The target was a deoxyribosyltransferase, an enzyme that moves deoxyribose from one nucleobase to another. The chain used here may be only one domain of the protein.

Target sequence: MPTKHAIISQPMKGVDPDKVKLQREKAETAVRAAGYEPIDTVYEEDFKYDVNNDVVNPALWHMGLALMRLSKAHMIYMCDGWDTTRGCTLEHQAALAFGVDIMYETN

The site lay near the target's C-terminus. It comprised a helical part (Trp82, Asp83, Thr84, Thr89, His92, Gln93, Leu96 and Ala97), a loop (Gly99 and Val100) and a strand (Asp101 to Tyr104). The binder was an 85-residue helical minibinder that faced this surface with its first and third helices.

Starting binder sequence: MSEEEVRRVSELLRSATSSLLEQIRANPDLSPELRAKAEELQRLLERVARIVRDPEERKEMWALFAEVYFEYQAARRRQREREAQ

This is the structural model for those sequences.
Amino acid sequence: MPTKHAIISQPMKGVDPDKVKLQREKAETAVRAAGYEPIDTVYEEDFKYDVNNDVVNPALWHMGLALMRLSKAHMIYMCDGWDTTRGCTLEHQAALAFGVDIMYETN
Amino acid sequence: MSEEEVRRVSELLRSATSSLLEQIRANPDLSPELRAKAEELQRLLERVARIVRDPEERKEMWALFAEVYFEYQAARRRQREREAQ
Repeated sequence: MPTKHAIISQPMKGVDPDKVKLQREKAETAVRAAGYEPIDTVYEEDFKYDVNNDVVNPALWHMGLALMRLSKAHMIYMCDGWDTTRGCTLEHQAALAFGVDIMYETN
Repeated sequence: MSEEEVRRVSELLRSATSSLLEQIRANPDLSPELRAKAEELQRLLERVARIVRDPEERKEMWALFAEVYFEYQAARRRQREREAQ
């Protein structure tokens, strides 16, 4: 069986970096327990946007990268607080629209 | 949560839930178990503004939504496979 992959959708804006790291670790554990391998390519993708001088809206360009990563995943895991952030809600709406499986963080 | 955030998250949850329930209502060949879960989700939809204000109730509603969503998607895949035979 091919490995199934998941994207972790996590609020980042205004959140303590240590808390972000802990939430990510919990999410990765839950994703693996459910039988998926998380995709972790965030930092390298951020640097590639600068080589494209046609970018008018960097936030939207980054959202496009997030959707391209989502296209490689069988499931998306929604961390607590996702429904209060623009990026996470857009990923969630894309998952619904295109039939990507969704898992939510629990206590 | 601010009142603006409550309104925005309520609309998000209401919109996603209403869309799913509308699809389920339009599909006559679904299990009674799935329909029962959809009816529970419909009852929650009627009080979503209160639910959103309580983080635990909000998480529970999203969890029920996901359960109904995934069961519906699985049922739709089975229907399409049968139609293709």

All structures and effects on binding described here were computed, not measured. Each trial made one or two swaps in the current lead, initially the starting binder, and was compared with that lead.

## Trial 1: position 71

The swap p.Glu71Asp was predicted to leave binding about the same and was not kept. Neither acid made a steady contact with the target from this spot on the third helix, so shortening the side chain while keeping its charge probably mattered little to the interface.

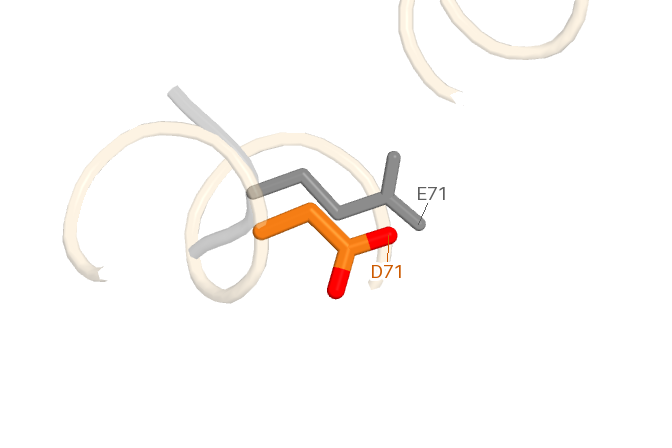
Close-up of p.Glu71Asp, with the old side chain gray and the new one orange; target residues, blue in these views, are too distant to be drawn here. Each close-up shows one of several predicted models, with close polar atoms joined by dashes; some don't hold up in repeat predictions, and the text doesn't count them.

## Trial 2: positions 5 and 58

With p.Glu5Ile/p.Arg58Ala, the binder was predicted to bind worse, and the lead stood. Glu5, on the first helix, had only grazed target Thr84, while Arg58, on the third, had formed a salt bridge with target Asp83. The variant could not be placed reliably. Losing the charge pair was a plausible cause, but the two swaps were not separated.

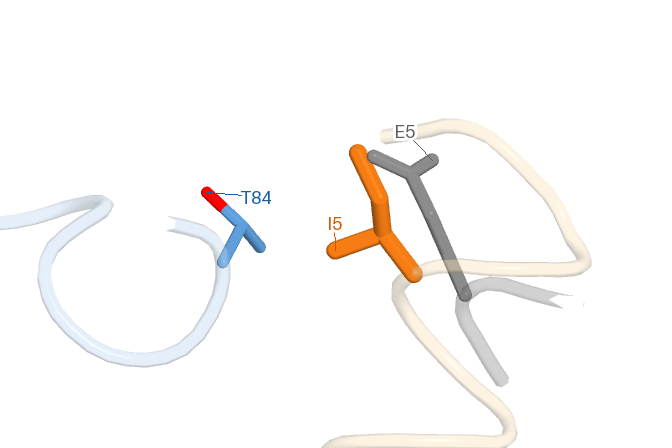
The p.Glu5Ile swap near target Thr84, with the variant laid onto the earlier design's pose.

## Trial 3: positions 63 and 69

The pair p.Ala63Met/p.Tyr69Ile was predicted to bind worse and was dropped. On the third helix, Ala63 had lightly brushed target Tyr104. Tyr69 had rested against target Leu96 and Ile102 and hydrogen-bonded to the backbone of Ala95. No dependable binding arrangement emerged. Methionine may have crowded its position, or isoleucine, which branches close to the backbone, may have fitted poorly.

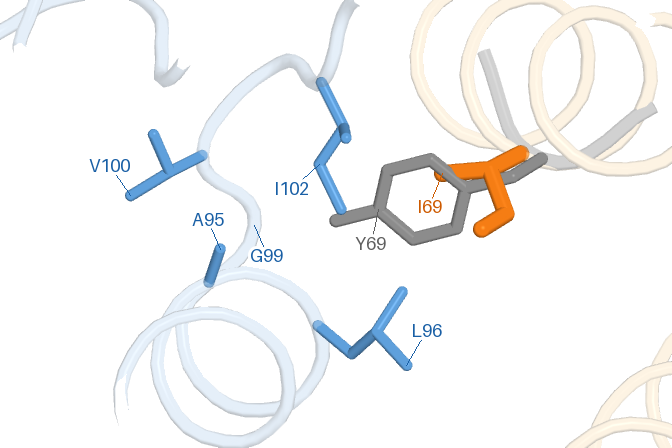
The p.Tyr69Ile swap overlaid on the earlier pose, among target Ala95, Leu96, Gly99, Val100 and Ile102.

## Trial 4: positions 16 and 70

Carrying p.Ala16Ser/p.Phe70Tyr, the binder was predicted to bind better and became the current lead. On the first helix, Ala16 had scarcely reached target Leu96, whereas Ser16 hydrogen-bonded to target Gln93. Binder Leu12 also settled against Gln93. On the third helix, Phe70 had lain against target Asp101, but Tyr70 had no steady partner. The contacts pointed toward the small serine hydroxyl as the useful addition, although neither swap was tested alone.

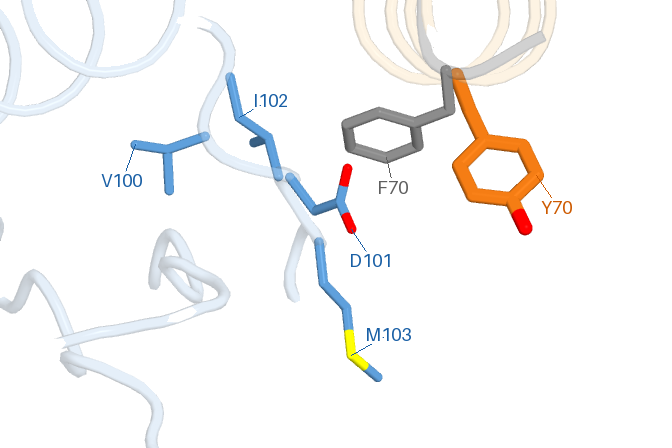
The p.Phe70Tyr swap beside target Val100, Asp101, Ile102 and Met103.

## Trial 5: position 56

Predicted binding was essentially unchanged by p.Glu56Gln, so the lead stayed. Glu56, on the third helix, had hydrogen-bonded to Asn107, the target's last residue, and the neutral glutamine made no lasting contact. Chain ends are often mobile and solvated, which may explain why this bond seemed dispensable.

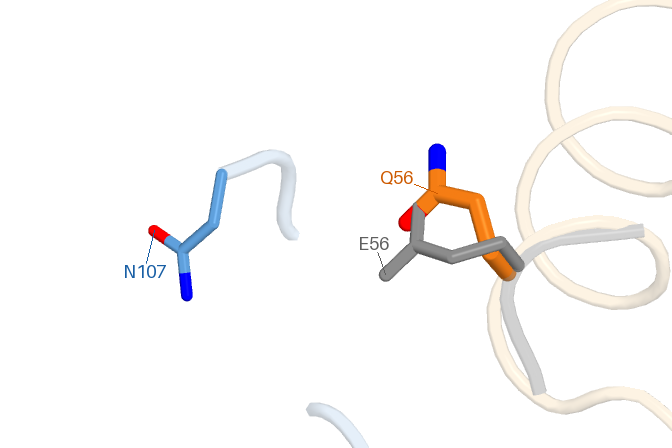
The p.Glu56Gln swap near target Asn107.

## Trial 6: position 19

The variant p.Ser19Glu was predicted to bind far better and took over as the current lead. Ser19, on the first helix, had made no steady contact, but the longer glutamate lay against target Leu96. Elsewhere, binder Gln23 gained a hydrogen bond to the Leu96 backbone, Phe65 met target Tyr104, and Tyr70 hydrogen-bonded to the Tyr104 backbone.

Glutamate has methylene groups that can cover a leucine while its charged tip stays in water, and it favors helices more than serine does. The new contacts on both helices suggested that the whole binder had seated itself more closely.

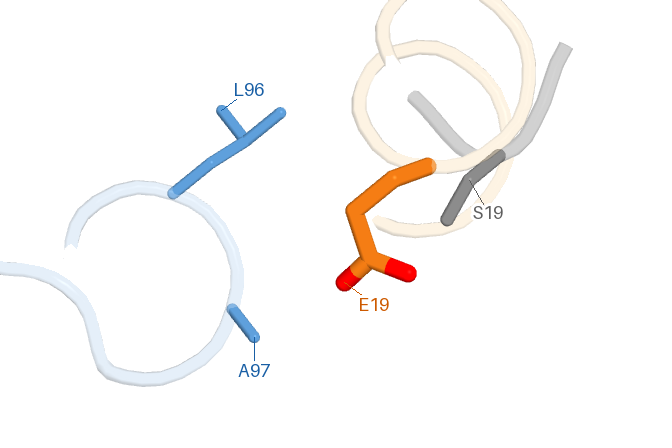
The p.Ser19Glu swap next to target Leu96 and Ala97.

## Trial 7: positions 59 and 66

For p.Lys59Phe/p.Ala66Glu, the prediction was far worse binding, and the pair was discarded. On the third helix, Lys59 had formed a salt bridge with target Asp80, and Ala66 had sat against target Tyr104. The variant's position on the target was uncertain. Phenylalanine could not replace the charge pair, and glutamate put bulk and charge where a methyl group had fitted, so either could have been responsible.

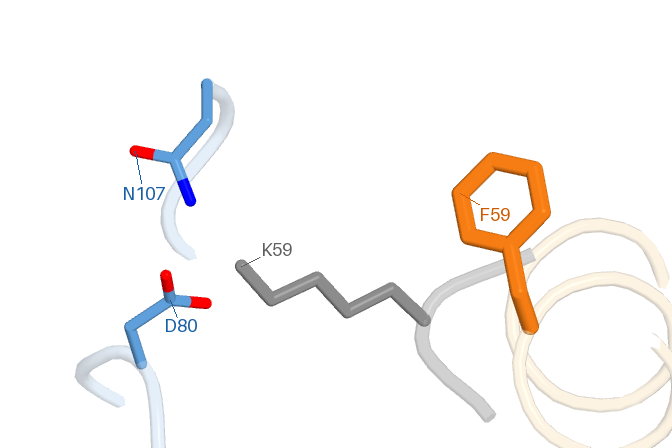
The p.Lys59Phe swap near target Asp80 and Asn107, superimposed on the earlier pose.

## Trial 8: position 62

The single swap p.Trp62Met was predicted to bind far worse and was not adopted. From the third helix, Trp62 had contacted target Trp82, Asp83 and His92 and hydrogen-bonded to Asp83. Methionine still reached Trp82 and Asp83 but lost His92 and the hydrogen bond. Binder Leu12 also lost touch with target Asp83 and Gln93. A slim, flexible side chain apparently could not stand in for the broad indole ring.

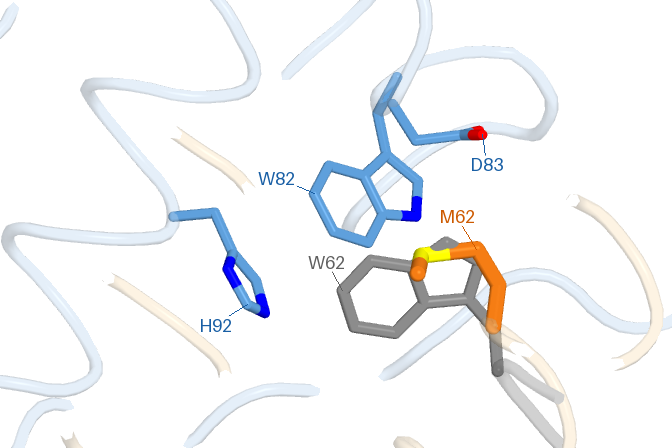
The p.Trp62Met swap with target Trp82, Asp83 and His92.

## Trial 9: position 58

With p.Arg58Tyr, the binder was predicted to bind far worse, leaving the lead in place. Tyrosine could not reproduce the salt bridge between Arg58 and target Asp83, and the model found no convincing placement. Because this swap came alone, it showed that the position mattered in this lead, probably through charge or the fit of a flexible side chain.

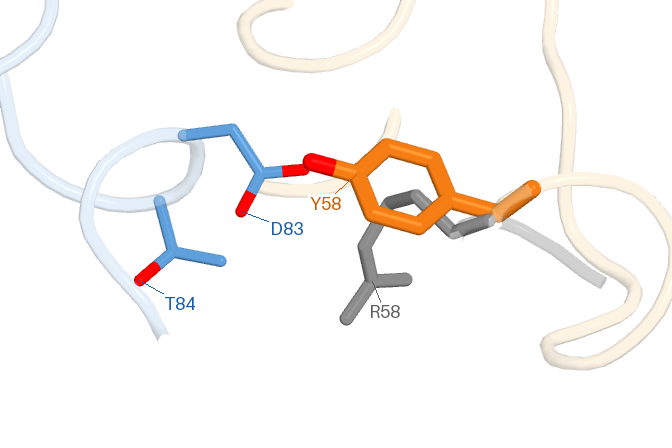
The p.Arg58Tyr swap laid onto the earlier pose, beside target Asp83 and Thr84.

## Trial 10: positions 58 and 70

Far worse binding was predicted for p.Arg58Glu/p.Tyr70Gly, which was set aside. Arg58 had paired with target Asp83, and Tyr70 had leaned on target Tyr104 while hydrogen-bonding to its backbone. The new complex could not be modelled with confidence. Glutamate could repel Asp83, while glycine removed the ring and could loosen the helix, but their shares were unknown.

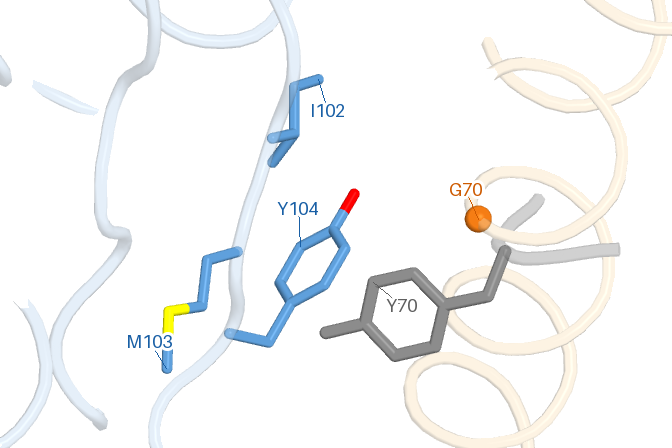
The p.Tyr70Gly swap facing target Ile102, Met103 and Tyr104.

## Trial 11: position 16

The p.Ser16Arg variant was predicted to bind far worse and went no further. Ser16 had hydrogen-bonded to target Gln93, and with arginine there the binder had no well-defined docking position. Arginine can also donate hydrogen bonds, but it was probably too large for a space that had accommodated alanine and serine.

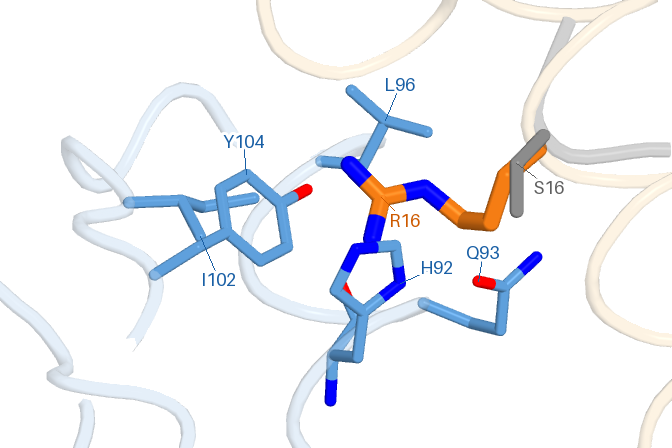
The p.Ser16Arg swap overlaid on the earlier pose, with target His92, Gln93, Leu96, Ile102 and Tyr104.

## Trial 12: positions 1 and 69

The combination p.Met1Glu/p.Tyr69Leu was predicted to bind better and became the current lead. Position 1, at the binder's N-terminus, had no steady contact before or after. Tyr69 had touched target Leu96 and Ile102 and, in the preceding lead, hydrogen-bonded to the Ile102 backbone. Leu69 instead nestled against Ile102 and Tyr104. Binder Gln73 now bonded to the Ile102 backbone, and Arg76 contacted target Gly99 and bonded to its backbone.

The smaller leucine may have let the third helix settle along the strand, though it was not tested alone. The salt bridge from Arg58 to target Asp83 disappeared, so that pairing was not required in every arrangement.

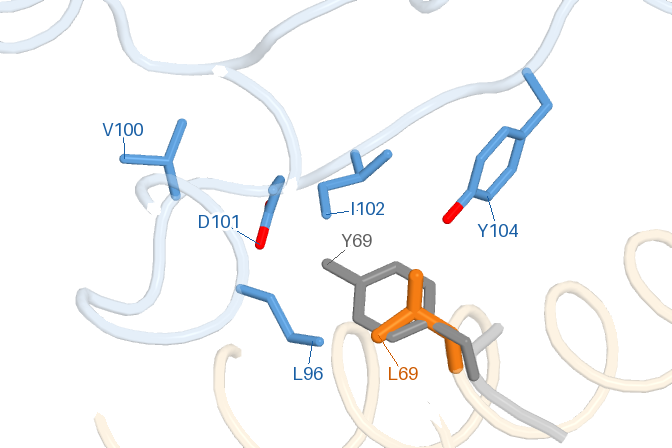
The p.Tyr69Leu swap among target Leu96, Val100, Asp101, Ile102 and Tyr104.

## Trial 13: position 65

With p.Phe65Gly, the binder was predicted to bind far worse, and the swap was rejected. Phe65, on the third helix, had covered target Leu96, and without it no reliable complex was obtained. Glycine probably both removed a hydrophobic contact and made the helix less stable.

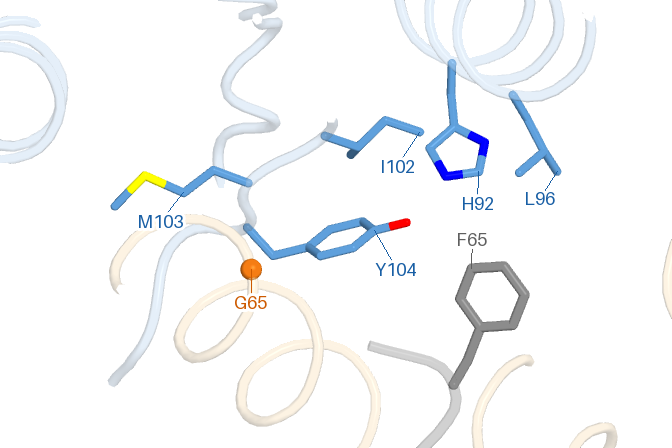
The p.Phe65Gly swap superimposed on the earlier pose, near target His92, Leu96, Ile102, Met103 and Tyr104.

## Trial 14: position 9

Better binding was predicted for p.Val9Lys, which gave a new current lead. Both valine and lysine lay against target Asp83 from the first helix, and binder Arg76 lost its hydrogen bond to the target's Gly99 backbone. The contacts did not explain the gain. A positive charge near the aspartate may have helped, but no salt bridge from Lys9 appeared in this model.

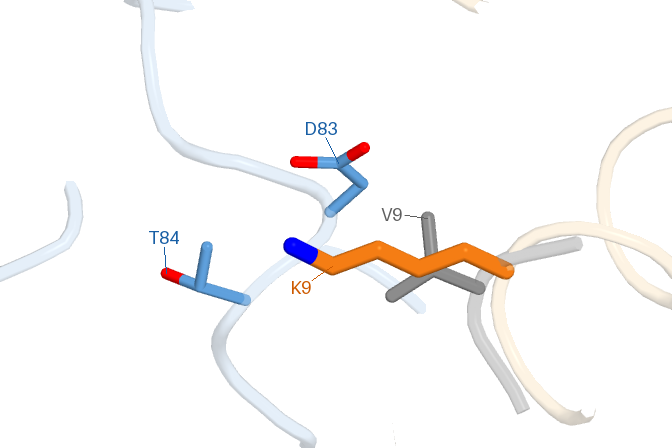
The p.Val9Lys swap beside target Asp83 and Thr84.

## Trial 15: positions 9 and 16

The double swap p.Lys9Leu/p.Ser16Thr was predicted to bind worse and was not retained. Leu9 still touched target Asp83 but lacked a charge. Thr16 lost the hydrogen bond to target Gln93 and only skimmed His92 and Leu96. Binder Trp62 also parted from His92, and Phe65 from Leu96. Threonine's extra methyl may have disturbed this close fit, though the lost charge could also have contributed.

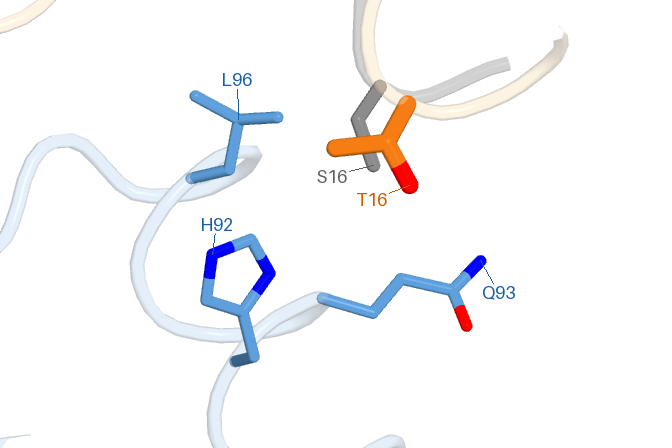
The p.Ser16Thr swap with target His92, Gln93 and Leu96.

## Trial 16: positions 62 and 73

The binder with p.Trp62Tyr/p.Gln73Asn was predicted to bind far worse, so the lead held. Tyr62 kept target Trp82 but exchanged His92 for Tyr104. Gln73, on the third helix, had touched target Asp101 and bonded to the Ile102 backbone; the shorter asparagine touched Gly99 and bonded to Asp101 instead.

Binder Leu69 lost target Tyr104, and Tyr70 moved onto Asp101, giving up Met103 and its bond to the Tyr104 backbone. Lys9 gained a salt bridge with target Asp83, which evidently did not compensate. Either swap could have shifted the helix along the strand.

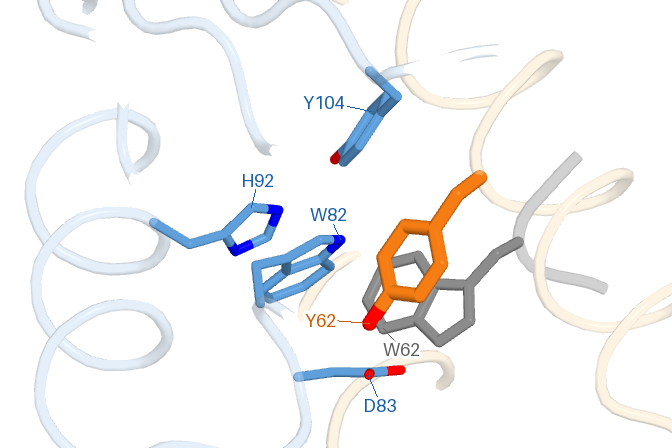
The p.Trp62Tyr swap with target Trp82, Asp83, His92 and Tyr104.

## Trial 17: positions 23 and 73

The pair p.Gln23Ala/p.Gln73Lys was predicted to bind far worse and was not carried forward. Gln23 had hydrogen-bonded to the backbone of target Leu96, and Gln73 to that of Ile102 while touching Asp101. The variant's docking was too uncertain to assign contacts. Alanine has no side-chain hydrogen-bonding group, and lysine cannot both donate and accept as an amide does, so either loss could have mattered.

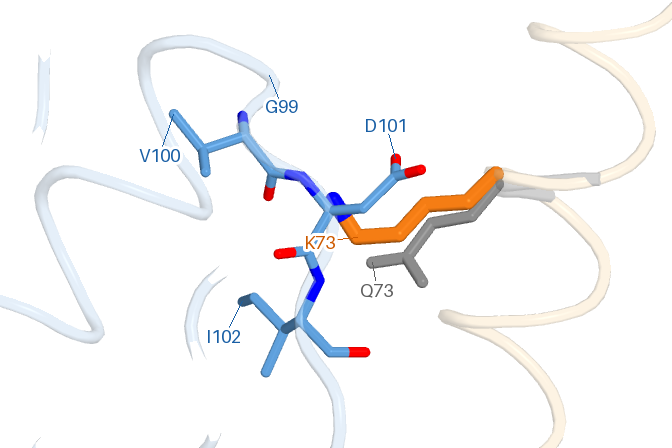
The p.Gln73Lys swap laid onto the earlier pose, near target Gly99, Val100, Asp101 and Ile102.

## The resulting design

The best design came from trial 14 and carried p.Met1Glu/p.Val9Lys/p.Ala16Ser/p.Ser19Glu/p.Tyr69Leu/p.Phe70Tyr. It was predicted to bind far better than the starting binder, with a confidently modelled interface.

Final binder sequence: ESEEEVRRKSELLRSSTSELLEQIRANPDLSPELRAKAEELQRLLERVARIVRDPEERKEMWALFAEVLYEYQAARRRQREREAQ

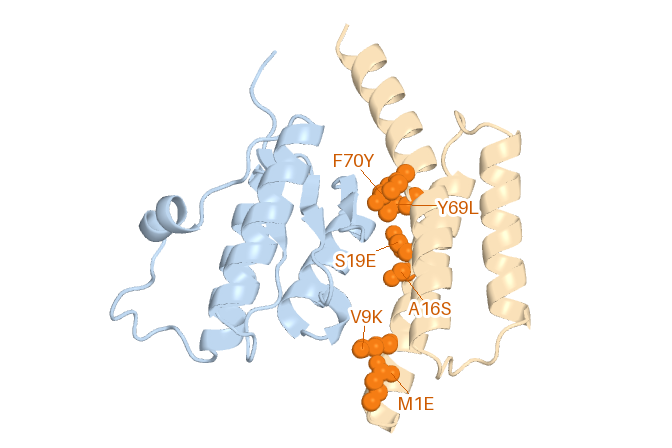
The whole final complex, with the target pale blue, the binder pale orange and the side chains that differ from the start as orange spheres.

The predictions favored a hydrophobic center on the binder's third helix: tryptophan at 62 against target Trp82 and His92, phenylalanine at 65 against Leu96, alanine at 66 against Tyr104, and leucine at 69 against Ile102 and Tyr104. On the first helix, they favored lysine at 9 beside target Asp83, a small serine at 16 for Gln93, and the reach of glutamate at 19 over Leu96. Binder Leu12 lay against target Trp82, Thr89 and Gln93 but was never varied.

Around this center, the favored design hydrogen-bonded to the target's backbone through Gln23, Tyr70 and Gln73, though support for these residues, as for Ala66 and Leu69, came only from paired swaps. Binder Arg8 bonded to the Asp83 backbone, and Arg77 and Arg80 formed salt bridges with target Asp101, all untested.

The clearest predicted penalties came from arginine at 16, methionine at 62, glycine at 65 and tyrosine at 58, where every variant that removed the arginine fared worse. Overall, the predictions favored keeping the central aromatic side chains, avoiding bulk at 16, and placing positive residues near the target's aspartates.